Mutating an antibody Fv against the AclP carrier domain

Target, the carrier domain of the nonribosomal peptide synthetase AclP from Aspergillus oryzae: TTMNPSSQLLVQQLAAVLEVDTAELDLNSGFVHNGGNSLSAVEFVSRSKSLGVSLSIASILSSTNLRALFTDLLSSE

Starting Fv: VH: QVQLQESGPGLVKPSETLSLTCTVSGFFSKYARYHWVRQAPGKGLEWLGVIDASGDPDYNTPFTSRLTISVDTSKNQFSLKLSSVTAADTAVYYCARSLFGAFRHWGQGTLVTVSS VL: EIVLTQSPDFQSVTPKEKVTITCRASQSIDVYLHWYQQKPDQSPKLLIKHASELVSGIPSRFSGSGSGTDFTLTINSLEAEDAATYYCQQYLDYPYTFGQGTKLEIK

This is the structural model for those sequences.
């Protein structure tokens, strides 16, 4: 159980970029499955960069499990 | 454990280039961002710029013409070059690592004096 | 560029008293703000993340609050070791910026 504020910030940014409520996200699925595309991936990567997290567009578009991606990212904290 | 260490000359002549290297011990994260921050004697903190493991930099606006930040992941290092220095560039220079904009890991800082 | 203005610049305080330091942003930065402590000849030390999250290992007498443009760092019962300069820092957007600092001294 992770109630990490950093996880919440990522989820909030993802929801904003995809123009959905956070409750509508399926974090056990990938970025594309949640309605993402190359334009929103560019936006999410750009937003994440200024918020202090480096991500690649390729890794976002190819992700199949957002929870696993964010968990891996947060292990760097 | 992540540790950062600045290295480079402590004295630079006016109009020359200030060059520093930060060596990162431990894991060089593909998610974290790596920064240079300076502090003139008795003054506050000034963010200079950032780079990531892919070599993608961002610079503070006043420095875009003079500052180059680069990375060498094979050596776990990132570097700063600041050209055309003046006495106003005298400061303690810190390298730092962030995630979510939080600078949790800092080098010890190195004083660089610009003097004839 | 997002400007952060701290208040006061300097404060001389008595041990055991409550200390409040403010940081005002020139535009809304939501909760994208961190607080640091810096003692002489040392690197800054992260105290508070995301406006209000106490960093592991930091004494519980430190707390942060605020959102939008107005933020507060509180030291609930000042100790002698808290004499230092305190900085707020925004991370909403590049360039990252710091407040000008608030120096606390012990009376």

The site combined helical leucines (Leu9, Leu10, Leu51, Leu73, Leu74) with a loop from Gly52 to Leu55 that offered its backbone for hydrogen bonding. Lys49, Asp72 and Glu77 supplied charges. Antibody residues carry a VH or VL prefix here, and unprefixed ones belong to the target. Numbering is sequential along each chain. However plausible they look, all the structures and binding effects were computed, and none was measured.

Each step was made on, and compared with, the best design up to that point, the incumbent.

1. VH L99R was paired with VL Y32M. The CDR-H3 leucine had rested against Leu73, Ser76 and Glu77, while the CDR-L1 tyrosine had touched Leu9 and Leu51 and hydrogen bonded to Gln13. Predicted binding after these mutations was greatly reduced, and the starting design remained the incumbent. No reliable pose emerged. A charge beside Leu73 may have been costly, but either mutation could have been responsible.

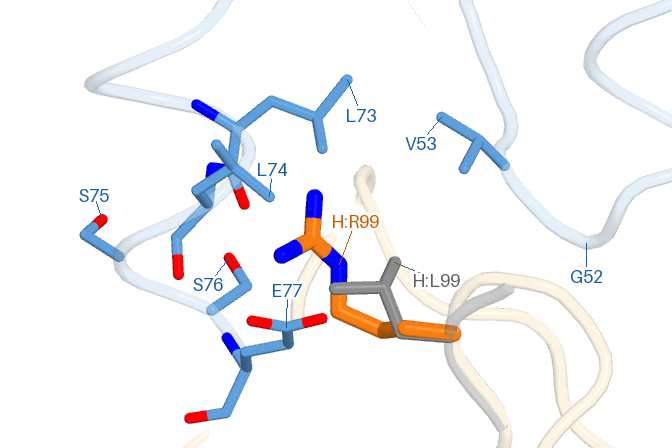
VH L99R laid onto the earlier pose near Leu73, Ser76 and Glu77, with the old side chain gray, the new one orange and target residues blue. The close-ups each come from a single predicted structure, whose polar contacts are dashed; the text follows the consensus of the predictions, so the two can differ.

2. VH S98F came with VL Y32R. The CDR-H3 serine had only grazed Gly52, and the tyrosine had contacted Leu9, Gln13 and Leu51. With both made, recognition of the target was expected to deteriorate, so they were dropped. The complex was too uncertain to read contacts from. Possibly the phenylalanine crowded its loop, or arginine suited the target's leucines poorly.

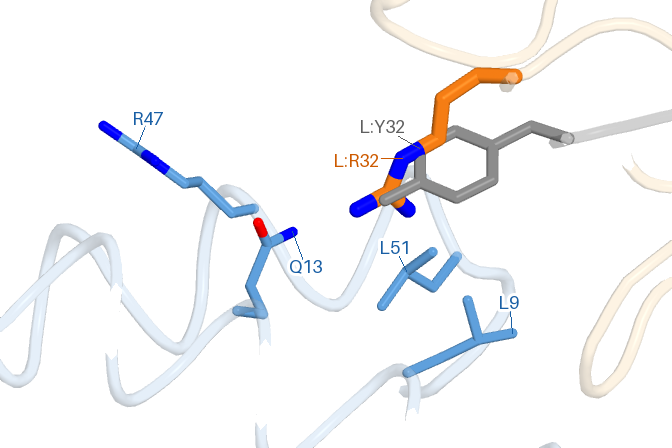
VL Y32R with Leu9, Gln13, Arg47 and Leu51 of the target.

3. VH G101T was combined with VL L92D. The CDR-H3 glycine had shared a backbone hydrogen bond with Leu51, and the CDR-L3 leucine had brushed Ser50 and Leu51. The pair sharply decreased computed affinity and was discarded. There was no dependable pose. A beta-branched residue might have strained CDR-H3, or aspartate might have been unwelcome near Leu51.

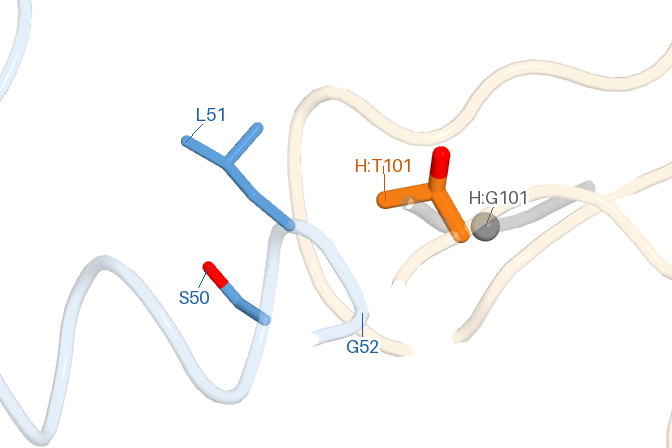
VH G101T superimposed on the earlier pose beside Ser50, Leu51 and Gly52.

4. VH A32L and VH G101L replaced a CDR-H1 alanine that just reached Ser54 and the glycine bonded to Leu51. Modelled binding afterwards was about unchanged, and the incumbent stayed. VH Leu101 exchanged the backbone bond for packing on Gly52, while VH Leu32 skimmed Ser54, Ser76 and Glu77. Nearby contacts shifted too, with VH Phe100 gaining Leu51 and losing Leu73. Gains and losses may have cancelled, and glycine was apparently not indispensable.

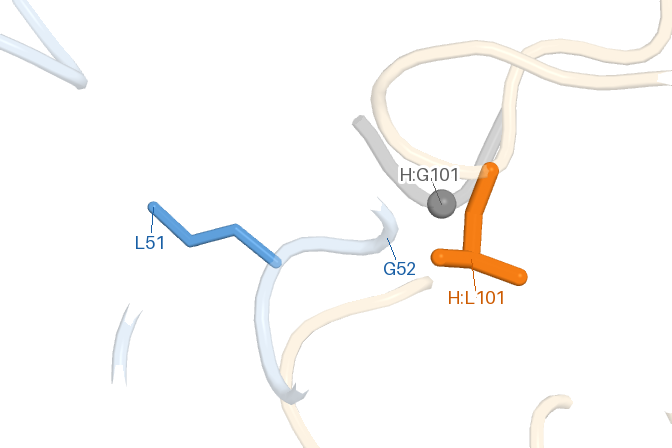
VH G101L next to the target's Leu51 and Gly52.

5. VH S29D, on its own, changed a CDR-H1 serine that hydrogen bonded to Ser76. Recognition was predicted to improve greatly, and this became the incumbent. The aspartate kept the bond to Ser76, and neighbouring VH Lys30 gained a salt bridge to Asp72. A carboxylate is a stronger acceptor than a hydroxyl, so it plausibly reinforced the existing bond and may have helped position the loop.

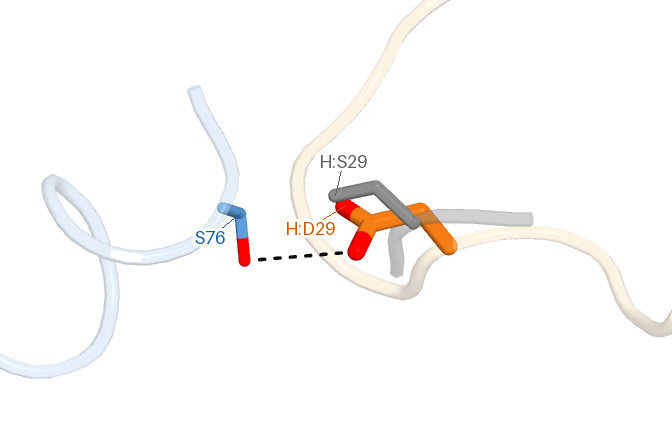
VH S29D and the target's Ser76.

6. VH Y31V altered a CDR-H1 tyrosine that paired backbones with Ser54, lay against Leu55, Asp72 and Leu73, and hydrogen bonded to Asp72. The mutation decreased predicted affinity by a wide margin and was rejected. Valine retained only the backbone pairing and the Leu73 contact. The VH Lys30 salt bridge also went, as did the bond from VH Arg97 to the Ser76 backbone. Valine was probably too short to span this surface, and it had no hydroxyl to offer Asp72.

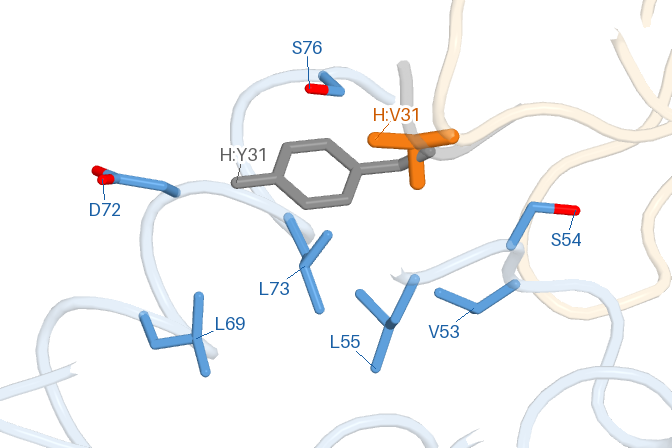
VH Y31V among Ser54, Leu55, Asp72 and Leu73.

7. VH R97H and VH R104Y replaced arginines at either end of CDR-H3, the first bonded to the Ser76 backbone and the second in marginal contact with Glu77. Computed binding after the pair was reduced, and neither was kept. Histidine made no lasting contact, and tyrosine still hardly reached Glu77. The lost bond may explain this, as may the removal of positive charge near the target's acidic end.

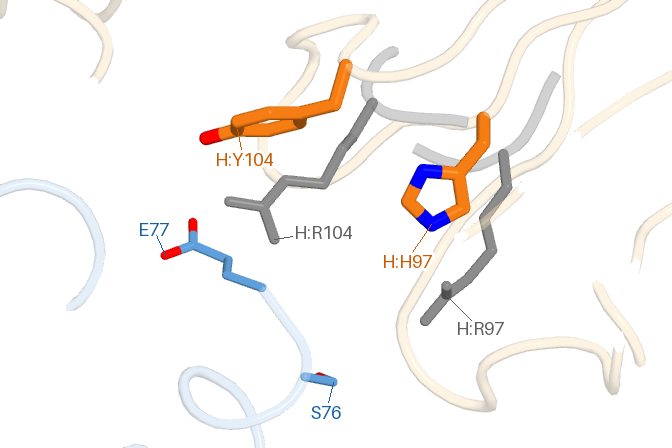
VH R97H and VH R104Y with Ser76 and Glu77.

8. VH Y31N accompanied VL L92M. The tyrosine had spanned Ser54, Leu55, Asp72 and Leu73, whereas the leucine had just brushed Ser50. With these in place, recognition was expected to deteriorate, and the incumbent held. Asparagine kept the backbone pairing and Leu73 and added a hydrogen bond to the Ser54 backbone, but it gave up Leu55 and Asp72, and the VH Lys30 salt bridge disappeared. Methionine behaved much like leucine. The extra bond seemingly could not make up for the ring, though the mutations were not separated.

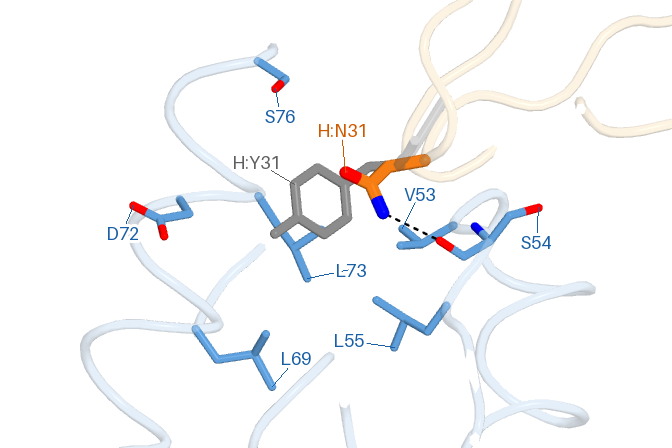
VH Y31N with Ser54, Leu55, Asp72 and Leu73 around it.

9. VH F100L changed the CDR-H3 residue that sat among Ser6, Leu10, Val53, Leu73, Leu74 and Glu77 and paired backbones with Gly52. It strongly decreased modelled affinity and was not retained. Leucine preserved the Gly52 bond and still met Ser6, Leu10 and Val53, but no longer reached the others. Hydrophobicity alone appeared insufficient, probably because a broad, flat ring filled this space better.

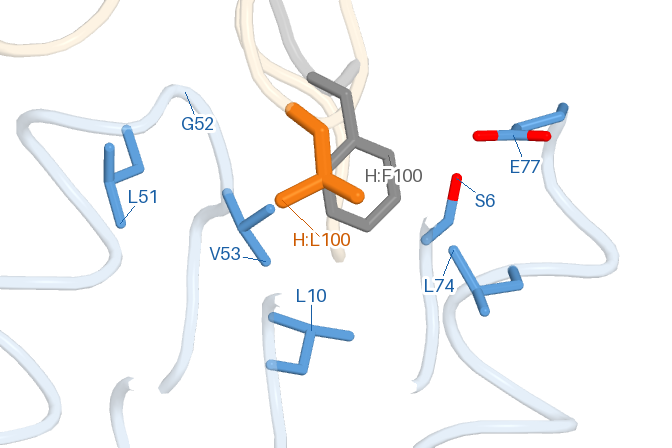
VH F100L amid Ser6, Leu10, Val53, Leu74 and Glu77.

10. VL D30S and VL Y32L both lay in CDR-L1. The aspartate had no steady target contact, and in this incumbent the tyrosine packed only against Leu9. Predicted binding afterwards was improved, and both were carried forward. Leucine kept the Leu9 contact and serine stayed off the target, so the contacts did not explain the gain. Leucine may suit an aliphatic neighbour, or shedding a negative charge may have helped.

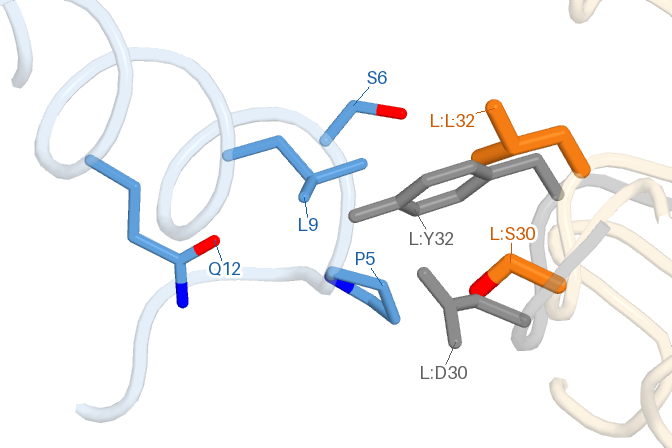
VL Y32L and VL D30S near Pro5, Ser6, Leu9 and Gln12.

11. VH F28M went in with VH A32V, both in CDR-H1. The phenylalanine had made no persistent contact, and the alanine had grazed Ser54. Recognition was predicted to improve, giving a new incumbent. Methionine also stayed clear of the target, and valine lightly touched Ser54 and Ser76. Elsewhere VH Asp58 gained a salt bridge to Lys49, while VH Lys30 lost its bridge to Asp72 and VH Phe100 lost Glu77. With so little direct contact, an effect on loop shape seemed likely.

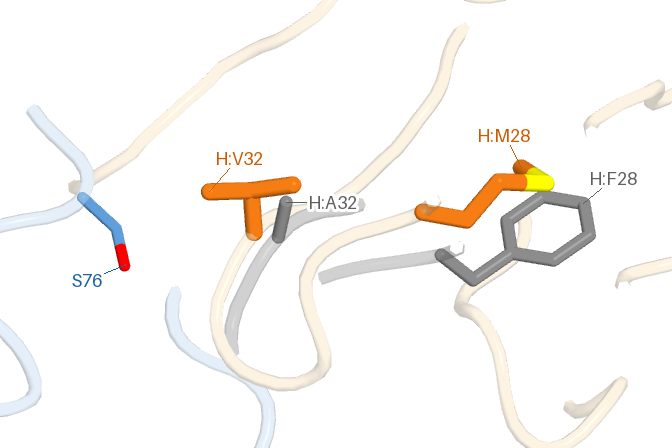
VH A32V and VH F28M, shown with Ser76.

12. VH D29K was joined by VH L99I. The aspartate had bonded to Ser76, and the leucine had lain against Val53, Leu73, Ser76 and Glu77. Together they decreased computed affinity severely and were abandoned. Lysine found no stable partner and isoleucine lost Val53. VH Phe100 regained Glu77, but the VH Asp58 bridge and the VH Arg97 bond vanished. Given step 5, the charge reversal was a reasonable suspect, although isoleucine's branching could also have disturbed CDR-H3.

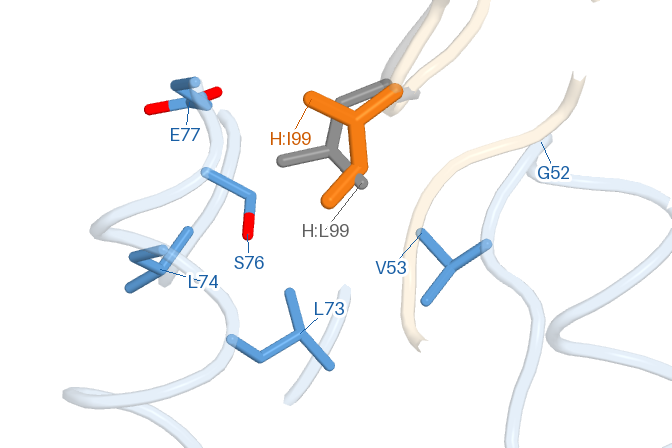
VH L99I beside Val53, Leu73, Ser76 and Glu77.

13. VH Y31K was tried with VH R33Y. The tyrosine had engaged Ser54, Leu55, Asp72 and Leu73, and the CDR-H1 arginine had touched Lys49 and Gly52 and bonded to Ser54. Modelled binding after these mutations was reduced, leaving the incumbent in place. Lysine kept the backbone pairing and Leu73, formed a salt bridge with Asp72 and bonded to Ser76, but lost Leu55. The new tyrosine covered Gly52, Val53 and Ser54, while VH Asp52 lost its hold on Ser54 and VH Leu99 left Leu73. Disrupting the bonds around Ser54 may have outweighed the new charge pair.

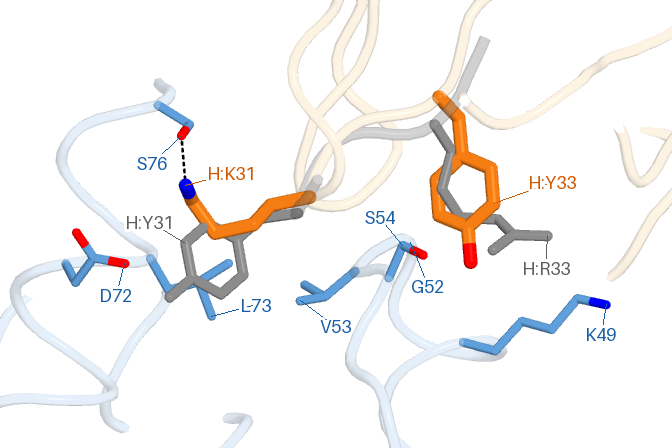
VH Y31K and VH R33Y with Lys49, Gly52, Ser54, Asp72 and Ser76.

14. VH F100Q was paired with VL H50N. The phenylalanine had bonded to the Gly52 backbone and nestled among Ser6, Leu9, Leu10, Val53, Leu73 and Leu74. The CDR-L2 histidine had touched Pro5 and bonded to Ser6. Recognition was expected to deteriorate badly, and the pair was dropped. No trustworthy pose resulted. Burying a polar amide among leucines was a likely penalty, with the histidine's share unknown.

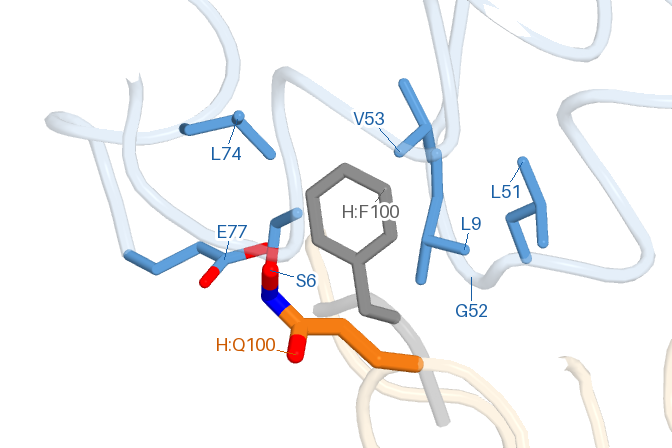
VH F100Q near Ser6, Leu9, Val53 and Leu74.

15. VH F100Y came with VL Y96H. The phenylalanine had occupied the same leucine-rich patch, and the CDR-L3 tyrosine had bonded to the backbones of Ser50 and Gly52. The mutations did not appreciably alter predicted affinity, so the incumbent stayed. VH Tyr100 kept Gly52, Ser6, Leu10 and Val53 and gained a hydrogen bond to Ser7, but lost Leu9, Leu73 and Leu74. Histidine made no steady contact, and VL Tyr94 lost its bond to the Lys49 backbone. The retained ring and the new bond perhaps offset those losses.

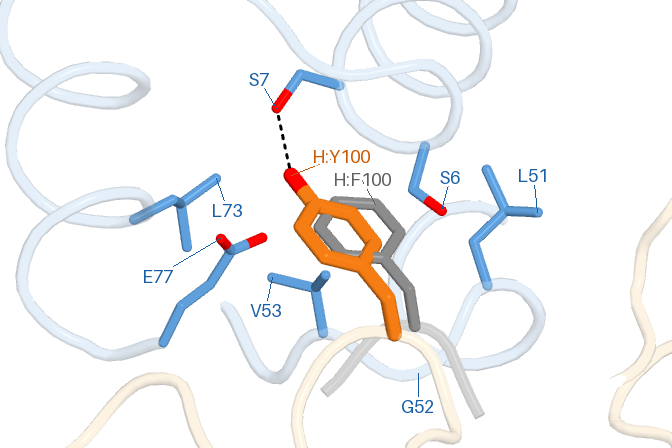
VH F100Y with Ser6, Ser7, Val53 and Leu73.

16. VH R97Y was combined with VH F100Y, replacing the arginine bonded to the Ser76 backbone and the phenylalanine among the leucines. Computed binding afterwards was greatly reduced, and both were discarded. The pose was too uncertain to interpret. Since VH F100Y had been tolerated in step 15, and step 7 had also removed VH Arg97, losing the arginine was the likelier cause.

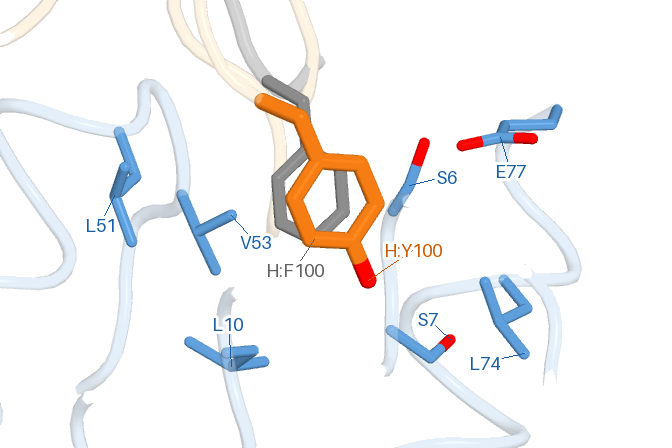
VH F100Y alongside Ser6, Ser7, Leu10, Val53 and Leu74.

17. VH F100W and VL Y91V changed that same phenylalanine and a CDR-L3 tyrosine resting on Leu51. Recognition was predicted to continue roughly unaltered, and the incumbent remained. Tryptophan kept all the phenylalanine's partners except Leu9 and extended to Asn4 and Ser7, whereas valine only skimmed Ser50 and Leu51. VH Tyr31 and VH Arg33 picked up Val53, but losses included the VH Asp58 bridge and the VH Arg97 bond. A larger ring evidently fitted, with any benefit possibly cancelled elsewhere.

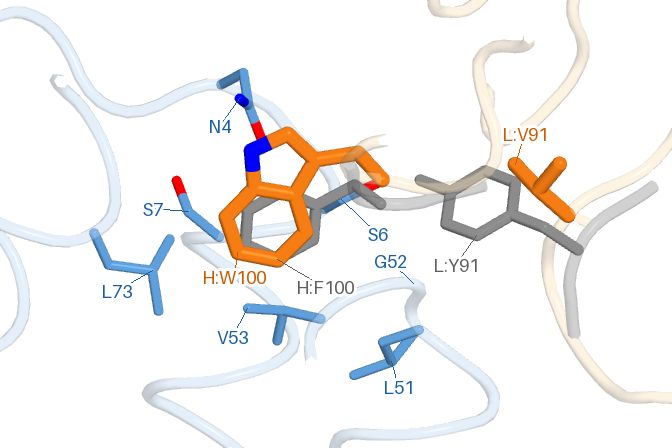
VH F100W and VL Y91V with Asn4, Ser6, Ser7, Leu51 and Leu73.

18. VH V32A returned the valine that lightly touched Ser54 and Ser76 to alanine. The reversion decreased modelled affinity, so valine stayed. Alanine grazed only Ser54, VH Arg33 came close to the like-charged Lys49, VL Tyr94 lost Ser50, and VL Tyr96 lost its bond to Gly52. This isolated a contribution from the valine of step 11, probably made by positioning its neighbours.

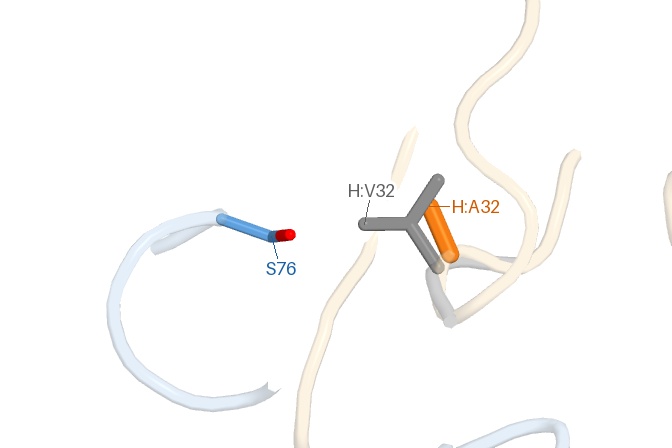
VH V32A, shown with the target's Ser76.

The best design was the incumbent from step 11, carrying VH F28M, VH S29D, VH A32V, VL D30S and VL Y32L. It was predicted to bind far better than the start, with a confidently modelled interface.

Final Fv: VH: QVQLQESGPGLVKPSETLSLTCTVSGFMDKYVRYHWVRQAPGKGLEWLGVIDASGDPDYNTPFTSRLTISVDTSKNQFSLKLSSVTAADTAVYYCARSLFGAFRHWGQGTLVTVSS VL: EIVLTQSPDFQSVTPKEKVTITCRASQSISVLLHWYQQKPDQSPKLLIKHASELVSGIPSRFSGSGSGTDFTLTINSLEAEDAATYYCQQYLDYPYTFGQGTKLEIK

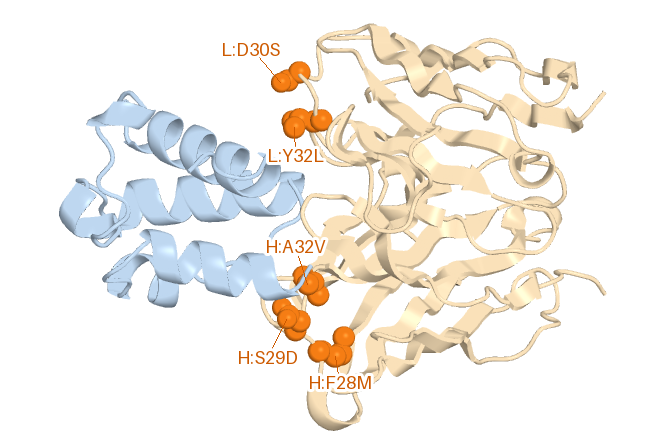
The whole final complex, with the target pale blue, the Fv pale orange and side chains that differ from the start as orange spheres.

For this target, the predictions favored an aromatic ring at VH 100, set among Val53 and the leucines, and tyrosine at VH 31, reaching from Ser54 to Asp72 and Leu73. Both positions also paired backbones with the target's loop. Phenylalanine served at VH 100, with tyrosine and tryptophan tolerated in some combinations. The clearest predicted gains came from aspartate at VH 29, facing Ser76, and valine in a supporting role at VH 32.

Less directly, since the evidence came from paired mutations, the predictions favored leucine at VH 99 and VL 32, arginine at VH 97 for the Ser76 backbone, and VH Arg33 with VH Asp52 around Ser54. The final model also matched Lys49 with VH Asp56 and VH Asp58, matched Glu77 with VL Lys49, and laid the CDR-L3 tyrosines along Lys49 to Gly52. The predictions argued against non-aromatic residues at VH 31 or VH 100 and, more tentatively, against removing VH Arg97 or placing positive charge at VH 29, VH 99 or VL 32.